A binder for this site on a DUF4440 domain-containing protein has a mixed chemical problem to solve. Aromatic and aliphatic side chains lie among small polar residues, loop backbone and charges of both signs, so covering the oily parts risks cutting polar groups off from water.

Target sequence: MADEAGAHPESQGRDHESDHARLTAAAADWAAAIVSDDSERIARFMADDWVMVSATGVSSREQFLSYVRSGDLTHSAMDLVGPPRIRVYGDTAVFTGRVTNTAHYRGSRFDADEWTTDVFMRRDGRWLCVLSHITAAAPD

The starting design is a 91-residue minibinder that meets the site with its third and fourth helices.

Starting sequence: HKLSPEERQRQLERDLRRFKRHLKKLIKRLRKKNKELADKLEKALEDFEASGIVTEEAADAFLRELVKIFKDAGYDPKFILHIDFQLAKPD

Predicted complex (target, then binder):
């Protein structure tokens, strides 16, 4: 699942600072797209080969988007809790954050609190997520 | 460009048969860890089959009931209960 982060005002100085700002904005914009339930908008942040890894295994980009297109899966909230950890390795980046969300799936509400790692790759000048890995956060 | 209503009905029936087969296997595995969950899922399946009604609306209601059964048992079924067919939306 996408993470949400605010824009960083110092992002205009160096390439690394600009990449952190771009990744923070991409994660926040992706979360907003997910809450909009607009499958085309959501898809713009996801590489063609994106997968989700969770306790139940590996799920495909098309499976996720098809649930959104059909209306079987919706999200009403998605929030980043605290600052993310971002590491940039050239054209690859790792964005880890604690994310809460509220989802409705086939008529039932699901609230989640997860540590999420998103791996992004720079493609055609844009950061696209190629892999999301989630694990349930321990209760506080 | 779209399937006729009759073609859509045949596709629904094929997809439901495949889904039910996988559901039965899942129920068997779950019984070892959570008999109450397995019993509720099996009863929902039995009730759906006994109704004899295979429409997109009835299938949707059945799938929604399965999801609620999982949720009430403390599971998130989004990626456990794999539904690999789509129901037409009347609206």
């Amino acid at each position: 699942m996408a993470d949400e982060a605010g824009a960083h005002p110092e992002s205009q100085g160096r390439d690394h600072e600009s990449d952190h700002a771009r990744l923070t904005a991409a994660a926040a914009d992706w979360a907003a797209a997910i809450v909009s339930d607009d499958s085309e908008r959501i898809a713009r942040f996801m590489a063609d080969d994106w997968v989700m890894v969770s306790a139940t295994g590996v799920s495909s980009r098309e499976q996720f988007l098809s649930y959104v297109r059909s209306g079987d899966l919706t999200h009403s909230a998605m929030d980043l809790v605290g600052p993310p950890r971002i590491r940039v390795y050239g054209d690859t980046a790792v964005f880890t954050g604690r994310v809460t969300n509220t989802a409705h799936y086939r008529g039932s509400r699901f609230d989640a609190d997860e540590w999420t790692t998103d791996v992004f790759m720079r493609r055609d000048g844009r950061w696209l997520c190629v892999l999301s890995h989630i694990t349930a956060a321990a209760p506080d | 460009h779209k399937l006729s209503p009759e073609e859509r009905q045949r596709q629904l029936e094929r997809d439901l048969r495949r889904f039910k087969r996988h559901l039965k296997k899942l129920i068997k595995r779950l019984r070892k860890k959570n008999k109450e969950l397995a019993d509720k899922l099996e009863k929902a399946l039995e009730d759906f089959e006994a109704s004899g009604i295979v429409t997109e609306e009835a299938a949707d209601a059945f799938l929604r009931e399965l999801v609620k059964i999982f949720k009430d048992a403390g599971y998130d079924p989004k990626f456990i209960l794999h539904i690999d067919f789509q129901l037409a939306k009347p609206d």

All structures and effects described here are computed, and none has been confirmed by experiment. Each step mutates the binder and compares the result with the baseline, the best design so far.

## Step 1: F79E

F79, on binder helix 4, only grazes target T56 and S59. Replacing it with glutamate is predicted to strengthen binding, and F79E joins the baseline.

E79 rests against target A55 and T56. The binder also shifts, so that its K78 leaves target L73 for M52 and a salt bridge with E114. The gain may come from a polar side chain suiting this loop, from the new pose, or both.

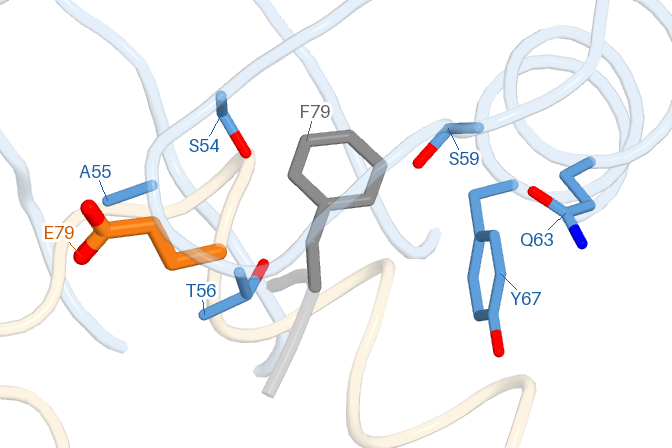
F79E near target A55, T56 and S59, with the old side chain gray, the new one orange and target residues blue. Only one of the repeated predictions is pictured each time, with dashes for its possible hydrogen bonds; the text follows the consensus of the predictions, so the two can differ.

## Step 2: A61R and K78H

A61, on helix 3, has no lasting contact with the target, while K78, on helix 4, lies against target M52 and I134 and pairs with E114. Predicted affinity is essentially unchanged, so the baseline stays.

R61 finds no steady partner either. H78 keeps the nonpolar contacts without the salt bridge, suggesting that the charge pair is dispensable.

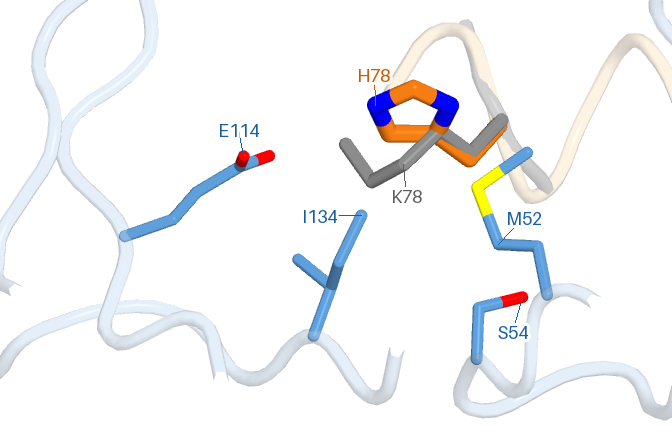
K78H with target M52, S54, E114 and I134.

## Step 3: E79D

This mutation shortens the acid that touches target A55 and T56. The calculation has no real preference, and E79 is retained.

D79 hydrogen-bonds to the target's S54 and T56 side chains and the backbone of A55 and T56. Either acid seems to suit the loop, and extra hydrogen bonds need not improve a design.

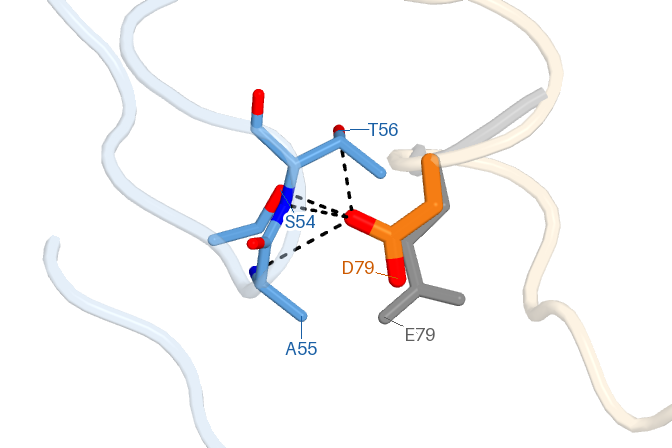
E79D with target S54, A55 and T56.

## Step 4: K71W and H82W

K71, on helix 3, hydrogen-bonds to the backbone of target R109 and leans on F110. H82, on helix 4, hydrogen-bonds to target T56 and the backbone of T56 and V58. The double mutation is strongly disfavored by the calculation and is dropped.

The model cannot place this variant reliably. Tryptophan may be too bulky for these sites beside the target backbone, but neither mutation can be blamed individually.

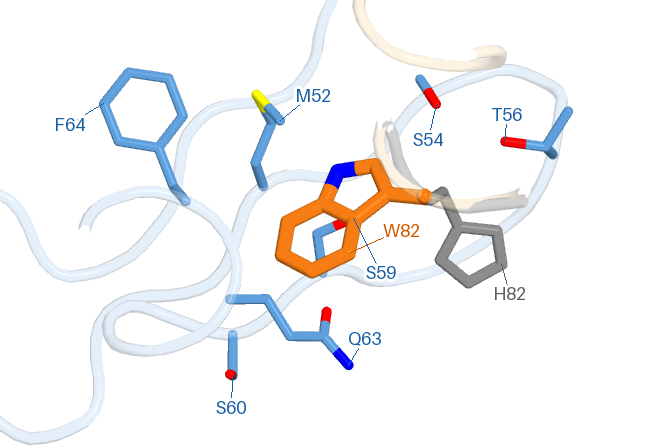
H82W, overlaid on the baseline pose, near target S54, T56, S59 and Q63.

## Step 5: E79K

Here the charge beside target A55 and T56 is reversed. Predicted affinity decreases sharply, and E79 stays.

No dependable pose emerges. Since glutamate and aspartate both fare well, the loop's backbone amides and hydroxyls probably prefer a hydrogen-bond acceptor, which the lysine side chain cannot supply.

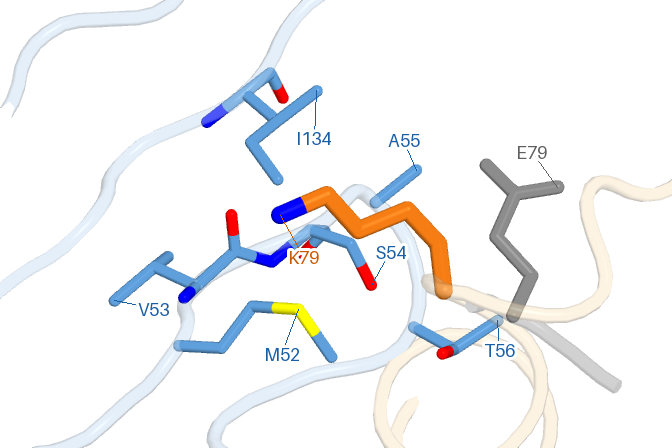
E79K, overlaid on the baseline pose, near target S54, A55 and T56.

## Step 6: Y75H

Y75, in the binder loop between helices 3 and 4, lies against target T56. With histidine there, the design is far less likely to bind, by the model, so tyrosine remains.

H75 merely brushes target F110, and the pose moves. Binder E79 loses target A55, and binder H82 loses its bond to the T56 backbone. The larger ring may help hold helix 4 in position.

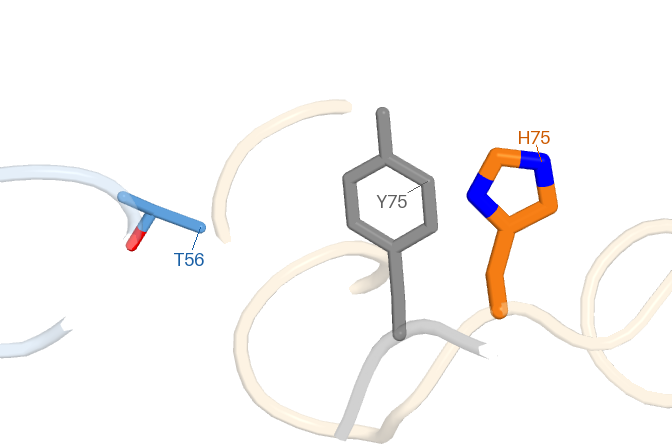
Y75H with target T56.

## Step 7: L81D

L81, on helix 4, sits against target Y67. Aspartate is predicted to weaken binding greatly and is not kept.

The resulting complex is too uncertain to read for contacts. A likely cause is the cost of stripping water from a charged group beside an aromatic surface.

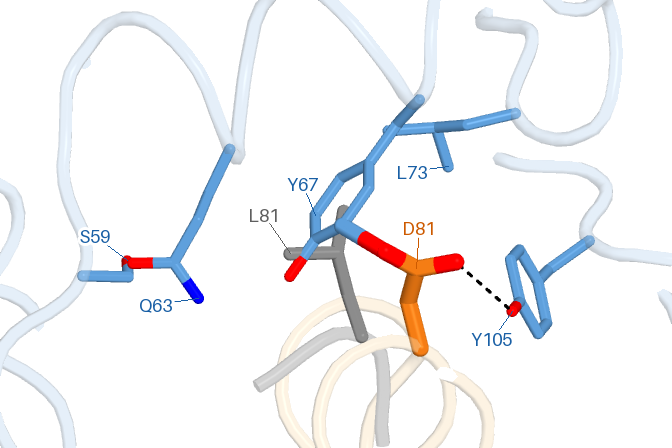
L81D near target Y67, L73 and Y105.

## Step 8: K71L and D84N

K71 meets target F110 and the R109 backbone. D84, on helix 4, hydrogen-bonds to target Y105 and forms a salt bridge with R106. The calculation heavily disfavors this pair, leaving the baseline as it is.

No trustworthy pose is found. Leucine has no side-chain hydrogen-bond donor and asparagine has no charge, so either loss, or both, could be responsible.

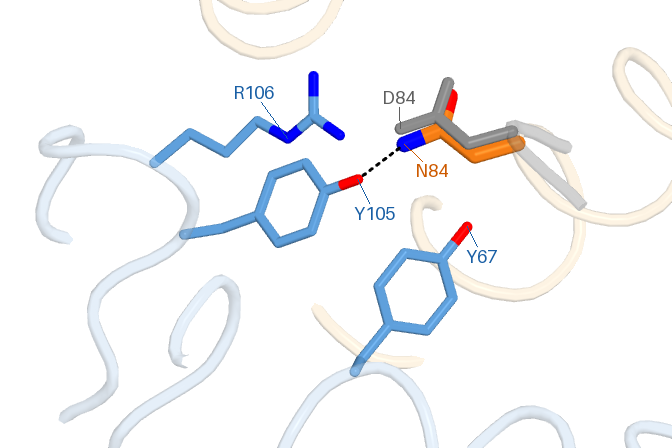
D84N with target Y67, Y105 and R106.

## Step 9: D76S and F85N

D76, in the binder loop, sits near the like charge of target E114. F85, on helix 4, touches target Q63 and Y67, with a backbone hydrogen bond to the latter. Together the mutations are predicted to boost binding substantially, and both enter the baseline.

S76 makes only glancing contact with target F110 and E114, while N85 keeps the Q63 contact and the backbone bond. Relief of charge repulsion is a plausible explanation, although the two contributions cannot be separated.

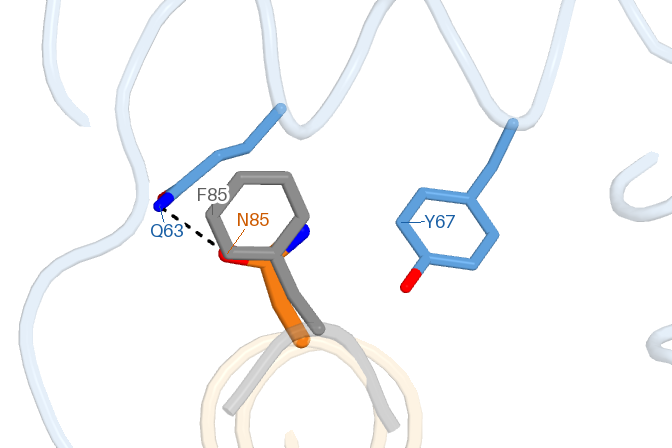
F85N with target Q63 and Y67.

## Step 10: K78R and H82N

K78 contacts target M52, I134 and E114. H82 lies along target T56 to S59, bonding to the backbone of T56 and V58. Predicted affinity holds about level, and neither mutation is adopted.

R78 adds hydrogen bonds to target H75 and N101, while N82 bonds to target S54, S59 and the G57 backbone. One polar network appears to substitute for another, though a gain could be masking a loss.

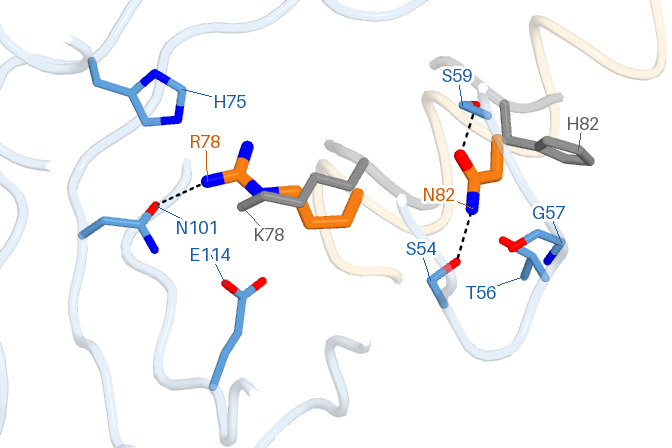
K78R and H82N with target S54, G57, S59, H75, N101 and E114.

## Step 11: L81F and N85Q

L81 now touches target Y67 and Y105, and N85 meets target Q63 and Y67. Enlarging both is predicted to diminish binding, so the baseline stands.

F81 reaches further, to target M52, S59, Q63 and F64, and Q85 hydrogen-bonds to Q63 and Y67. However, binder H82 trades its backbone bonds at target T56 and V58 for one at M52. The added bulk may push this neighbor out of a better arrangement.

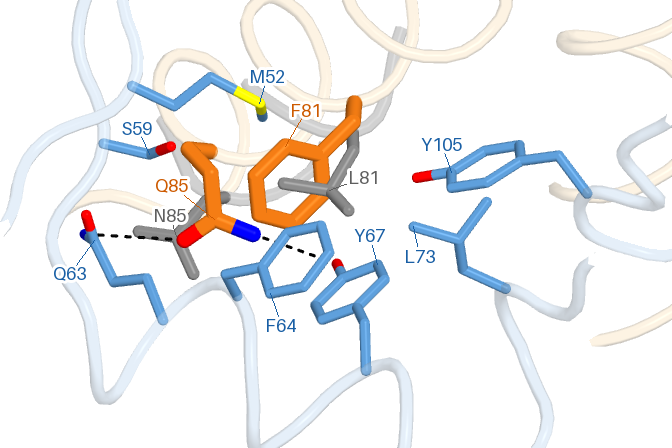
L81F and N85Q with target M52, Q63, F64, Y67 and Y105.

## Step 12: H82E

H82, the partner of the target backbone at T56 and V58, now changes alone. Predicted affinity decreases steeply, and histidine is retained.

E82 stays against the same stretch and bonds to target S59, but makes no backbone hydrogen bond. Histidine and asparagine can donate to backbone carbonyls, whereas charged glutamate cannot, which may explain the difference.

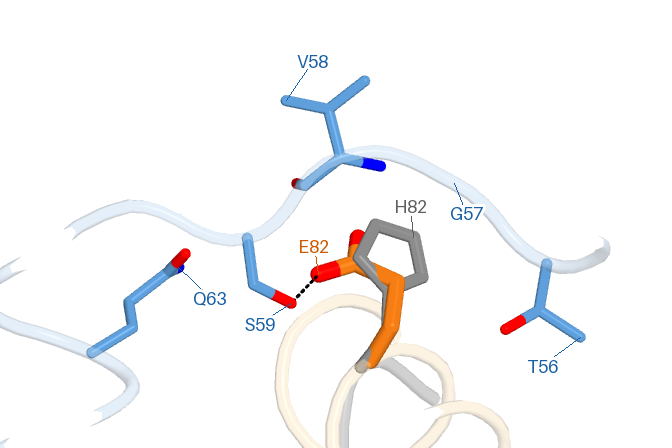
H82E with target T56, G57, V58 and S59.

## Step 13: K78F and L81M

K78 pairs with target E114 and lies on M52 and I134, while L81 rests on target Y67 and Y105. By the model, the variant is about as likely to bind as the baseline, which is kept.

F78 gives up the salt bridge, but both new residues preserve the nonpolar contacts and add target F64. As in step 2, packing seems to matter more than charge at position 78.

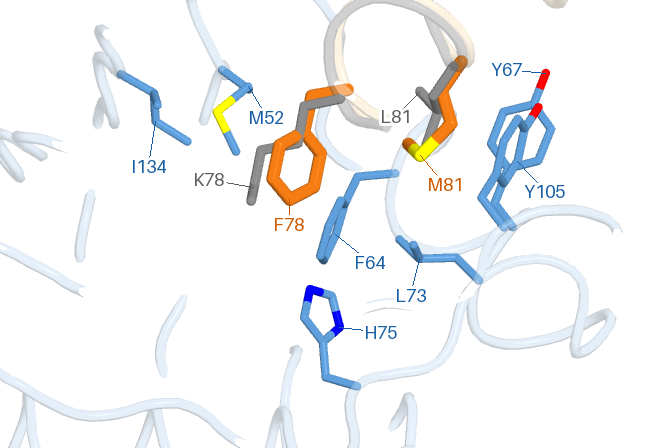
K78F and L81M with target M52, F64, Y67, Y105 and I134.

## Step 14: R64E

R64, on helix 3, lies alongside target R106. Reversing its charge makes little difference to predicted binding, and R64 stays.

E64 touches target R106 and G107 without forming a salt bridge. Surrounding water may screen the charges here, but the contacts do not settle this.

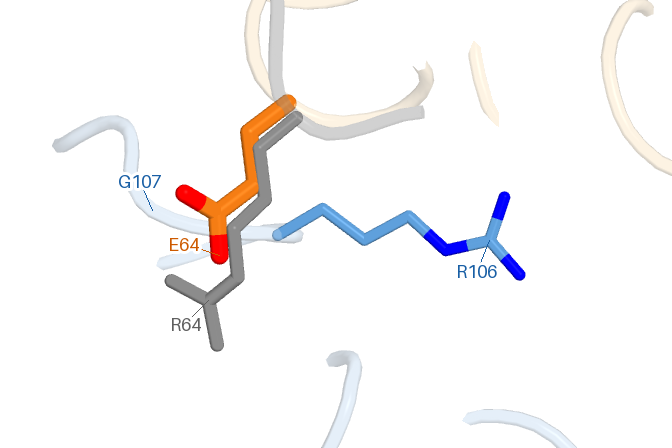
R64E with target R106 and G107.

## Step 15: P77Y and N85T

P77, at the start of helix 4, touches target Y105 and F110. N85 contacts target Q63 and makes a backbone hydrogen bond with Y67. The pair is favored by the calculation and carried forward.

Y77 spreads across target L73, H75, A103, Y105 and F110 and hydrogen-bonds to H75. T85 rests on target Q63 and Y67. Fuller coverage of the largely nonpolar patch could explain the gain, though threonine may share the credit.

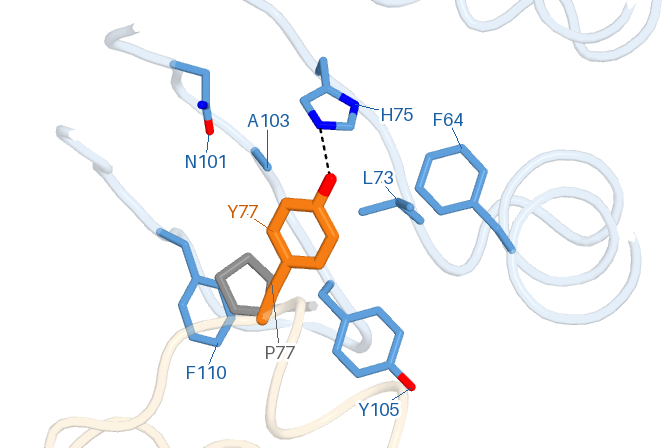
P77Y with target L73, H75, A103, Y105 and F110.

## Step 16: Y77S and L81R

Y77 covers that patch, and L81 sits against target Y67 and Y105. These mutations are predicted to weaken binding severely and are discarded.

S77 retains only target F110. R81 still reaches both target tyrosines and adds L73, but binder Y75 and E79 lose contacts with target T56 and A55, respectively. Lost aromatic packing and a charge on a nonpolar surface are both plausible causes.

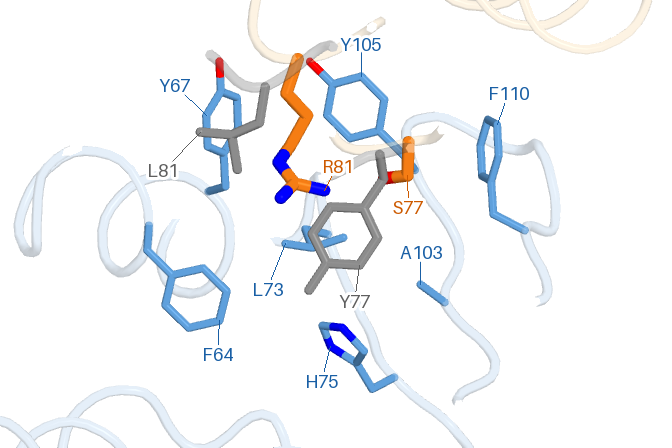
Y77S and L81R with target Y67, L73, H75, Y105 and F110.

## What this target wants

The best design overall is the one from step 15. It differs from the start by D76S, P77Y, F79E and F85T, has much higher predicted affinity, and its interface is modelled with confidence.

Final sequence: HKLSPEERQRQLERDLRRFKRHLKKLIKRLRKKNKELADKLEKALEDFEASGIVTEEAADAFLRELVKIFKDAGYSYKEILHIDTQLAKPD

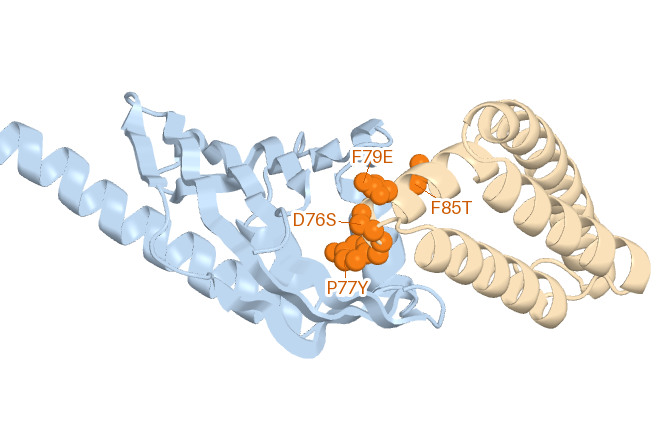
The final complex, with the target pale blue, the binder pale orange and side chains that differ from the start as orange spheres.

Binder helix 4 carries most of the interface. Against the target's aromatic surface, the predictions favor tyrosine at 77 and a moderately sized nonpolar residue such as leucine at 81. Along target S54 to S59, they favor an acid at binder position 79 and a hydrogen-bond donor such as histidine at 82, supported by binder Y75. Small neutral residues at 76 and 85 belong to the favored combinations, although the evidence for these, as for 77, comes from paired mutations.

The predictions also support keeping binder K71 against the target R109 backbone and binder D84 against target Y105 and R106, though neither is tested alone. Binder position 64 tolerates either charge, and 78 appears to accept varied side chains that cover target M52 and I134.

The calculation disfavors lysine at 79, histidine at 75 and an acid at 81 or 82. Paired mutations also cast doubt on an acid at 76, phenylalanine or arginine at 81, and tryptophan at 71 or 82. Throughout, matching each side chain to the local chemistry appears to matter more than adding contacts.